The starting design is a 115-residue nanobody (VHH) modelled against a largely helical face of a bacterial addiction module toxin of the RelE/StbE family.

Target sequence: MFQIVASTKFLKDLKLLKKRSRADFDLLEAFITKLSISGHEGVDKKHRPHKLKGEYSGYWECHVKPDLLLIWNENSEILLLELVRTGTHSDLF

Starting nanobody: QLQLVESGGGLVQAGGSMRLSCAASRNSDFLYMGWHRQAPGKQRELVAKIFLAPIIYADSVKGRFTISRDNTKNTVYLQMNSLKVEDTAVYYCAAFDLDTQEEYWGQGTQVTVSS

Predicted structure:
């Protein structure tokens, strides 16, 4: 089980997500709970988990739903999971 | 302003049990709620927290303490079993309110474990 931390940007993203859609906020909360158990290895392939490239090399991304993304950093050596960003594709890219 | 009110502390014999409660003064979405403790002459340390839904425990309390939350998500509990003298501390409730983006602390409740 991973310890969870959140970046300052993630906290702002999460507040925005809650304002936009309580349902999406609740869905993300449930997704993060499952993610904390096994990290990327526990993510169902329908969510398309993959590593980002370029300046975010090493960070993970997946689709919580088609228009809701989660970006996190995962260090399995210390069981630490950093929540980095969340939002729509246009919010993040 | 959000206030966190702890209750349930006191004196208990080693091997005993105690339950702490912490209630937020208003409804909010909390990124985390949890308990820290500070023993005499020591630094404040995390005991347990609920981060959204995942639960994190300090190694020293795993298997003995259980953190939980009520259905409204505004009250957090700490069930402490198999208490040891070294669990003696002031226990503080802490919560991070997502709406204000601020961390709040209770004033603390004394837990004393006698041998």

Every structure and outcome here is a computed prediction, not an experimental result. Residues are numbered sequentially along each chain, not by an antibody scheme.

In CDR1, Asp29 forms salt bridges with target Lys18 and Arg22, and Leu31 rests on target Leu11. CDR2 lays Phe51, Leu52, Ala53 and Pro54 across target Ile4, Glu29, Ile32, Thr33 and Ser36. From CDR3, Phe96 and Gln101 meet target Leu11, Leu98 lies against target Leu14, Lys15 and Phe25, and Asp99 engages target Lys15 and Lys18. Framework Lys73 pairs with target Glu29. This design is the first reference, and any mutant that improves on the reference replaces it.

The predicted binding call for F51G, in CDR2, is a gain. Phe51 leans on target Ile4, whereas glycine has no side chain and keeps no lasting contact. Elsewhere, binder Leu31 trades target Leu11 for Leu14, binder Pro54 reaches target Met1, and binder Gln101 reaches target Lys12. Binder Asp29 and Leu52 lose their packing against target Lys18 and Ile32, respectively. Removing the ring may let the loops settle differently, and Gly51 is carried forward.

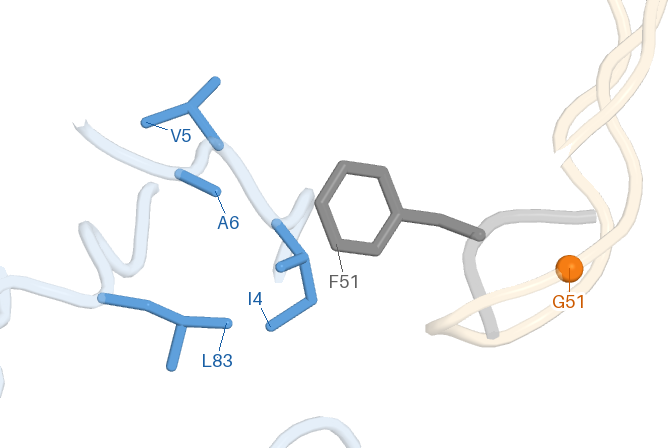
F51G is shown with target Ile4, Val5, Ala6 and Leu83, with the old side chain gray, the new residue orange and target residues blue. In every panel, a dashed line is a polar contact in that particular model; the text goes by what most predictions agree on, which may be fewer bonds.

In terms of predicted binding, D29E in CDR1 is an improvement over the reference. Binder Glu29 makes the same salt bridges as the aspartate, to target Lys18 and Arg22, so the contacts alone do not explain the gain. Its extra methylene may let the carboxylate meet these flexible basic side chains more comfortably. The reference now carries F51G and D29E.

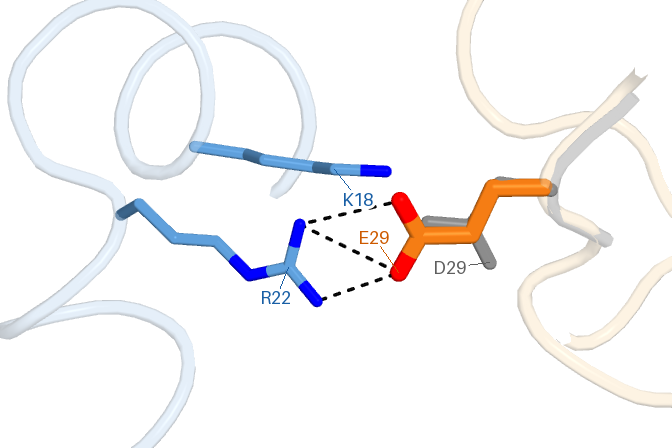
D29E is shown with target Lys18 and Arg22.

The computed verdict on L52I in CDR2 together with L98H in CDR3 is greatly reduced binding. In the reference, binder Leu52 touches target Leu83, and binder Leu98 nestles among target Leu14, Lys15, Lys18 and Phe25. The mutant cannot be placed reliably, so there are no new contacts to read. Isoleucine changes the shape of a nonpolar contact and histidine brings polarity into another, and either could be responsible.

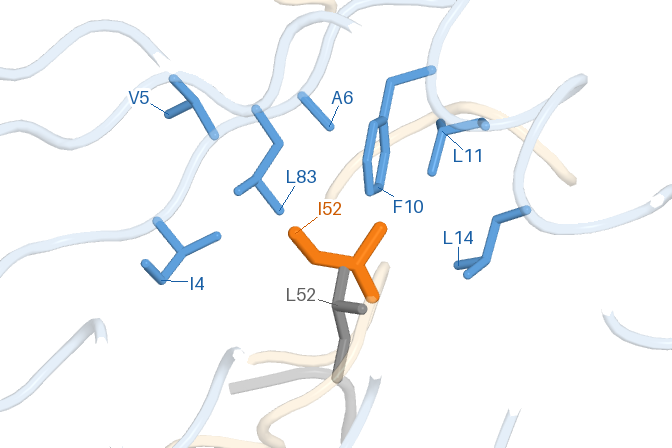
L52I is shown with target residues including Ile4, Ala6, Leu14 and Leu83.

The predicted call for M33R in CDR1 combined with L98I is a large loss. Binder Met33 has no stable contact with the target, while Leu98 sits in the patch around target Leu14 and Phe25. No dependable binding mode emerges. Arginine might disturb the nanobody's own packing, or isoleucine might fit the patch poorly, and this mutant cannot separate the two.

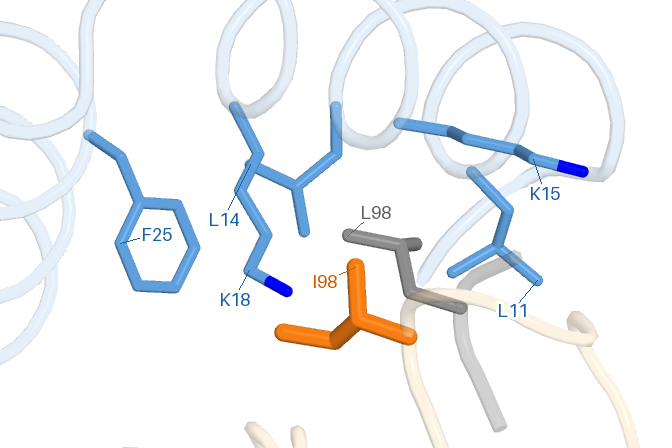
L98I is shown with target Leu11, Leu14, Lys15, Lys18 and Phe25.

In modelled binding, A53S in CDR2 is a long step backward from the reference. The alanine methyl rests against target Ile4, and with serine the complex becomes uncertain. A hydroxyl is a small addition, but shedding its water beside a hydrocarbon side chain is probably costly without a hydrogen-bond partner.

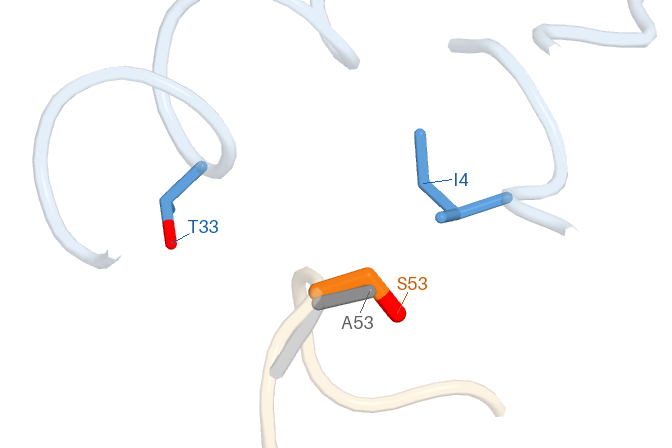
A53S is shown with target Ile4 and Thr33.

The verdict on P54V, the next position along CDR2, is sharply reduced predicted binding. Pro54 contacts target Met1 and Ser36, and the valine mutant finds no convincing placement. Both residues are nonpolar, but proline also restricts the backbone, so the loop as it stands may depend on that restraint.

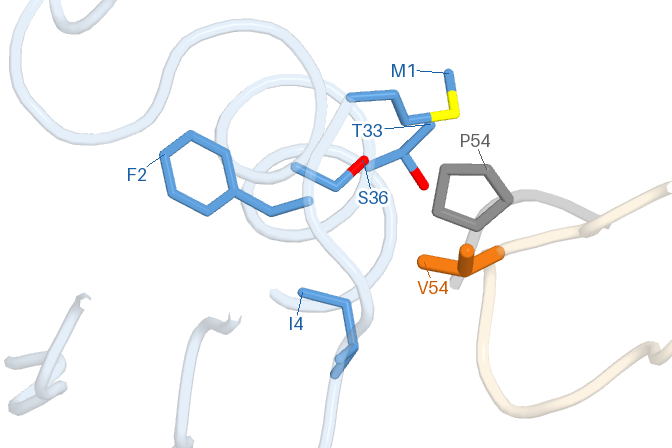
P54V is shown with target Met1, Phe2, Ile4, Thr33 and Ser36.

The computed binding call for L98I alone is a large loss. Leucine fits against target Leu14 and Phe25 and alongside Lys15 and Lys18, whose long stems are also hydrocarbon. With isoleucine, no trustworthy complex is obtained. The two residues are isomers, which suggests that shape matters: isoleucine branches next to the backbone, leucine one carbon farther out. L98I is therefore enough to cause a large loss without M33R.

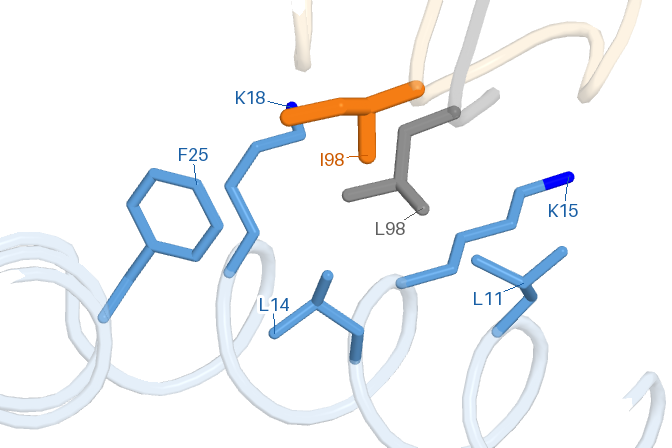
L98I is shown among target Leu11, Leu14, Lys15, Lys18 and Phe25.

For predicted binding, G51F, which restores the original CDR2 residue, is a major step back. Gly51 holds no steady contact, yet returning the ring leaves the nanobody's position unresolved. This agrees in direction with F51G and suggests that bulk here obstructs the way the reference sits.

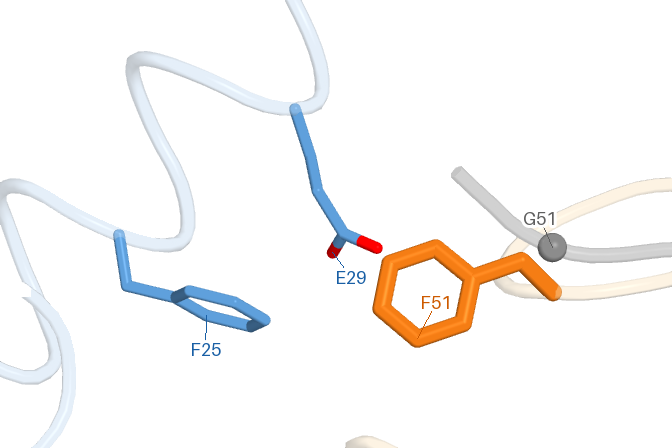
G51F is laid onto the reference pose, with target Phe25 and Glu29.

The modelled verdict on L31G in CDR1 is much weaker binding. Leu31 lies against target Leu14 and Phe25, on the same patch that binder Leu98 uses. Glycine removes that side chain, and the mutant has no reliable placement. The likely cost is lost hydrophobic packing, perhaps along with a floppier loop.

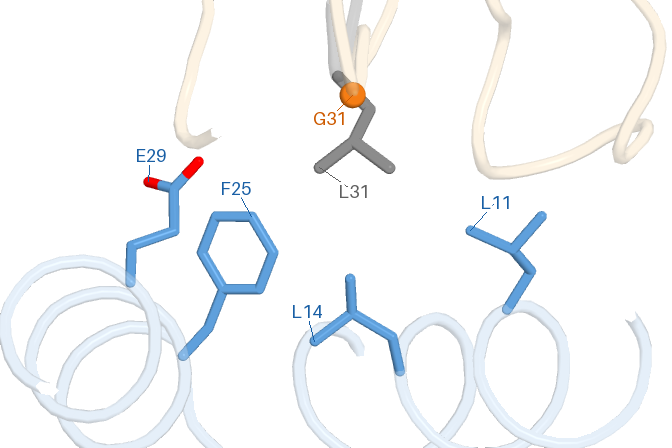
L31G is laid onto the reference pose, with target Leu11, Leu14, Phe25 and Glu29.

The predicted binding call for I56L in CDR2 is essentially no change. Ile56 only grazes target Gln3, and leucine makes no persistent contact. The position seems too peripheral for this exchange of isomers to matter, and the reference keeps Ile56.

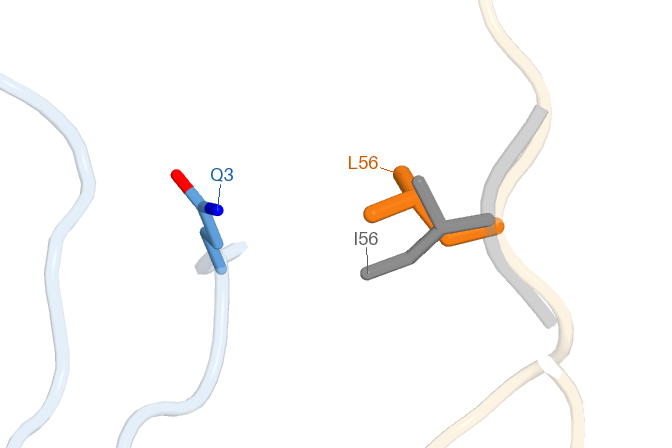
I56L is shown with target Gln3.

In terms of expected binding, D99Y in CDR3 falls far behind the reference. Asp99 makes a backbone hydrogen bond to target Lys15, and the tyrosine mutant yields no credible complex. Tyrosine could in principle keep a backbone bond, so that contact does not explain the result. The negative charge may suit this lysine-rich surface, or the ring may be too bulky for the loop.

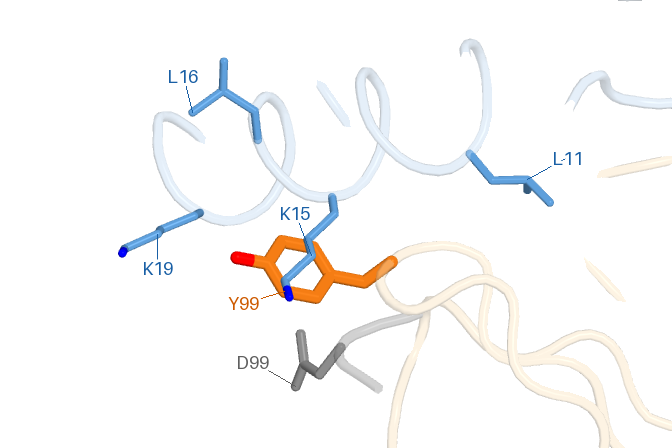
D99Y is laid onto the reference pose, with target Leu11, Lys15, Leu16 and Lys19.

The computed verdict on P54V together with I55P, both in CDR2, is improved binding. Where Pro54 touches target Met1 and Ser36, Val54 meets target Ile37, and binder Leu52 regains target Ile32. Position 55 has no steady target contact as either isoleucine or proline. Since P54V alone is a large loss on the same reference, I55P is what makes the valine acceptable, plausibly by restoring backbone restraint one residue along. Both substitutions join the reference.

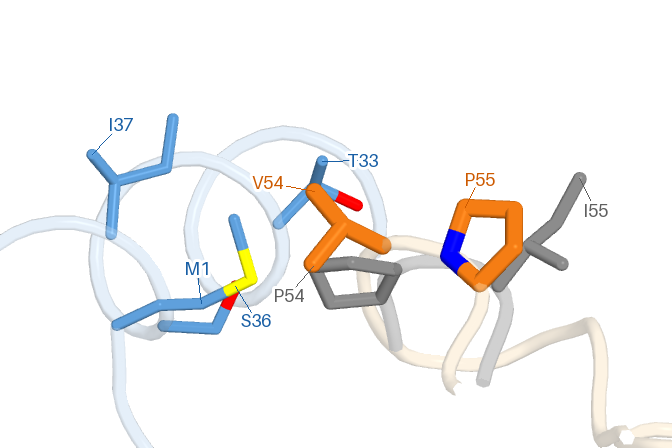
P54V and I55P are shown with target Met1, Thr33, Ser36 and Ile37.

The predicted call for L52I alone, on this new reference, is a large loss. Leu52 spans target Ile32 on a helix and Leu83 on a strand, and the isoleucine mutant cannot be positioned with confidence. As at binder position 98, branching near the backbone may spoil the fit even though size and hydrophobicity are preserved.

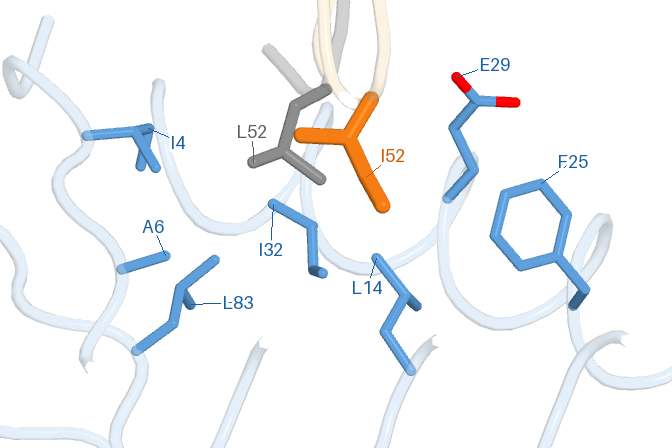
L52I is shown with target residues including Ile4, Phe25, Ile32 and Leu83.

In modelled binding, L52Y is a large step down from the reference. Leucine's packing against target Ile32 and Leu83 gives way to an ill-defined complex. A rigid ring tipped with a hydroxyl probably matches this aliphatic site poorly.

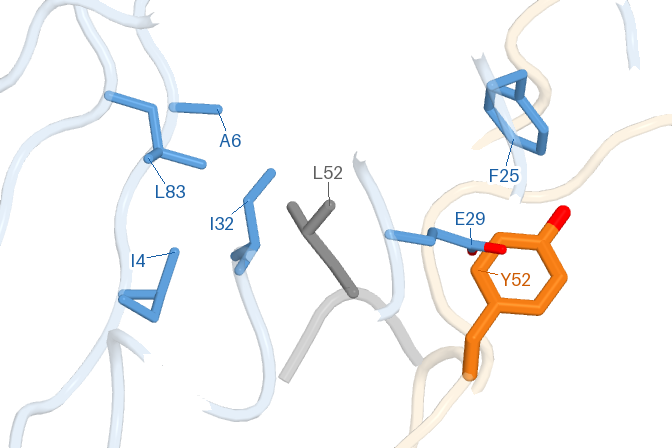
L52Y is laid onto the reference pose, with target residues including Phe25, Glu29, Ile32 and Leu83.

The verdict on L52V in CDR2 with F96Y in CDR3 is greatly reduced predicted binding. In the reference, binder Leu52 contacts target Ile32 and Leu83, and binder Phe96 contacts target Leu11. The mutant has no reliable arrangement to compare. Valine may be too short, or the tyrosine hydroxyl may be unwelcome near a nonpolar surface, but neither substitution can be singled out.

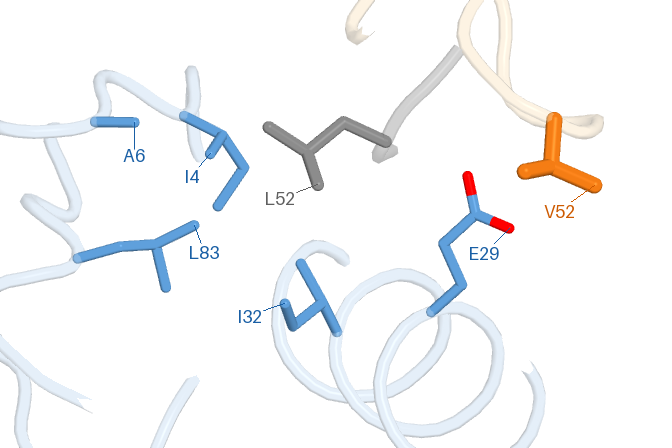
L52V is laid onto the reference pose, with target Ile4, Ala6, Glu29, Ile32 and Leu83.

The computed binding call for L52W with V54T, both in CDR2, is a loss. Trp52 spreads over target Phe10, Leu14, Phe25, Leu28, Glu29 and Ile32, but gives up Leu83. Thr54 only brushes target Thr33 and Ser36, in place of valine's packing on Ile37. Binder Lys73 also loses its salt bridge to target Glu29, and binder Leu98 loses a contact it has in the reference with target Leu11. The indole may displace its neighbours, or the more polar threonine may be the problem. Either way, broader contact at one position does not guarantee a better interface.

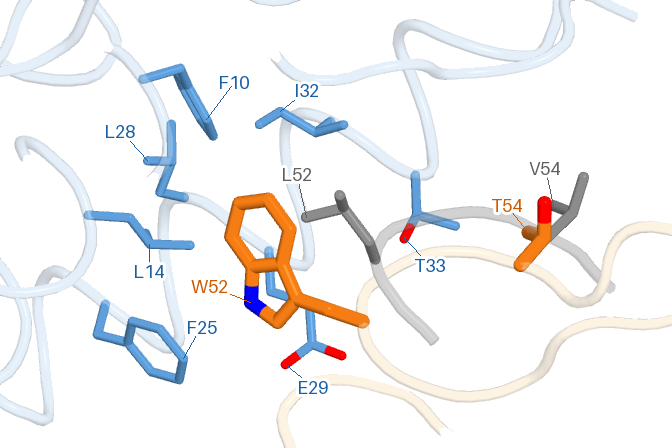
L52W and V54T are shown with target Phe10, Leu14, Phe25, Leu28, Glu29, Ile32 and Thr33.

The best design overall carries D29E, F51G, P54V and I55P. It is predicted to bind far better than the starting design, and its interface is modelled with confidence.

Final nanobody: QLQLVESGGGLVQAGGSMRLSCAASRNSEFLYMGWHRQAPGKQRELVAKIGLAVPIYADSVKGRFTISRDNTKNTVYLQMNSLKVEDTAVYYCAAFDLDTQEEYWGQGTQVTVSS

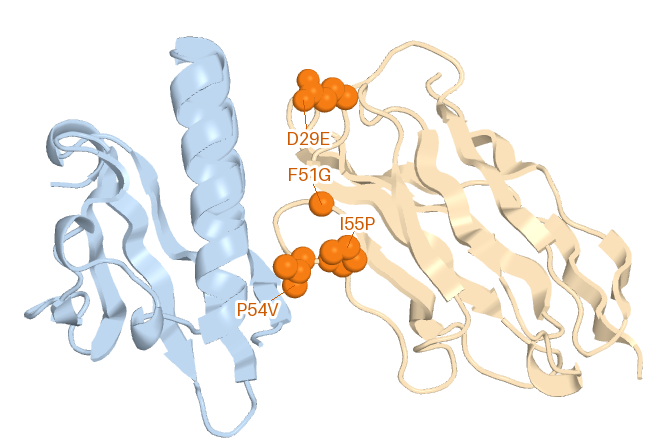
The whole final complex is shown with the target pale blue, the binder pale orange and the side chains that differ from the start as orange spheres.

Against this target, the predictions favor a precisely shaped nonpolar core. Binder Leu31 and Leu98 cover target Leu14 and Phe25, binder Leu52 spans target Ile32 and Leu83, and binder Ala53 offers a methyl to target Ile4. CDR2 does best with glycine at 51 and with Val54 on target Ile37, provided Pro55 accompanies it.

Around that core, they favor acidic residues near the basic side chains: binder Glu29 for target Lys18 and Arg22, and binder Asp99 beside target Lys15. Binder Phe96 and Gln101 on target Leu11, and binder Lys73 on target Glu29, also belong to the interface, though none is tested alone and Lys73 lies close to the like-charged target Arg22. Binder position 56 accepts either isoleucine or leucine.

The binder changes that the predictions disfavor are isoleucine at 52 or 98, tyrosine at 52 or 99, phenylalanine at 51, serine at 53, glycine at 31, and valine at 54 without the neighbouring proline.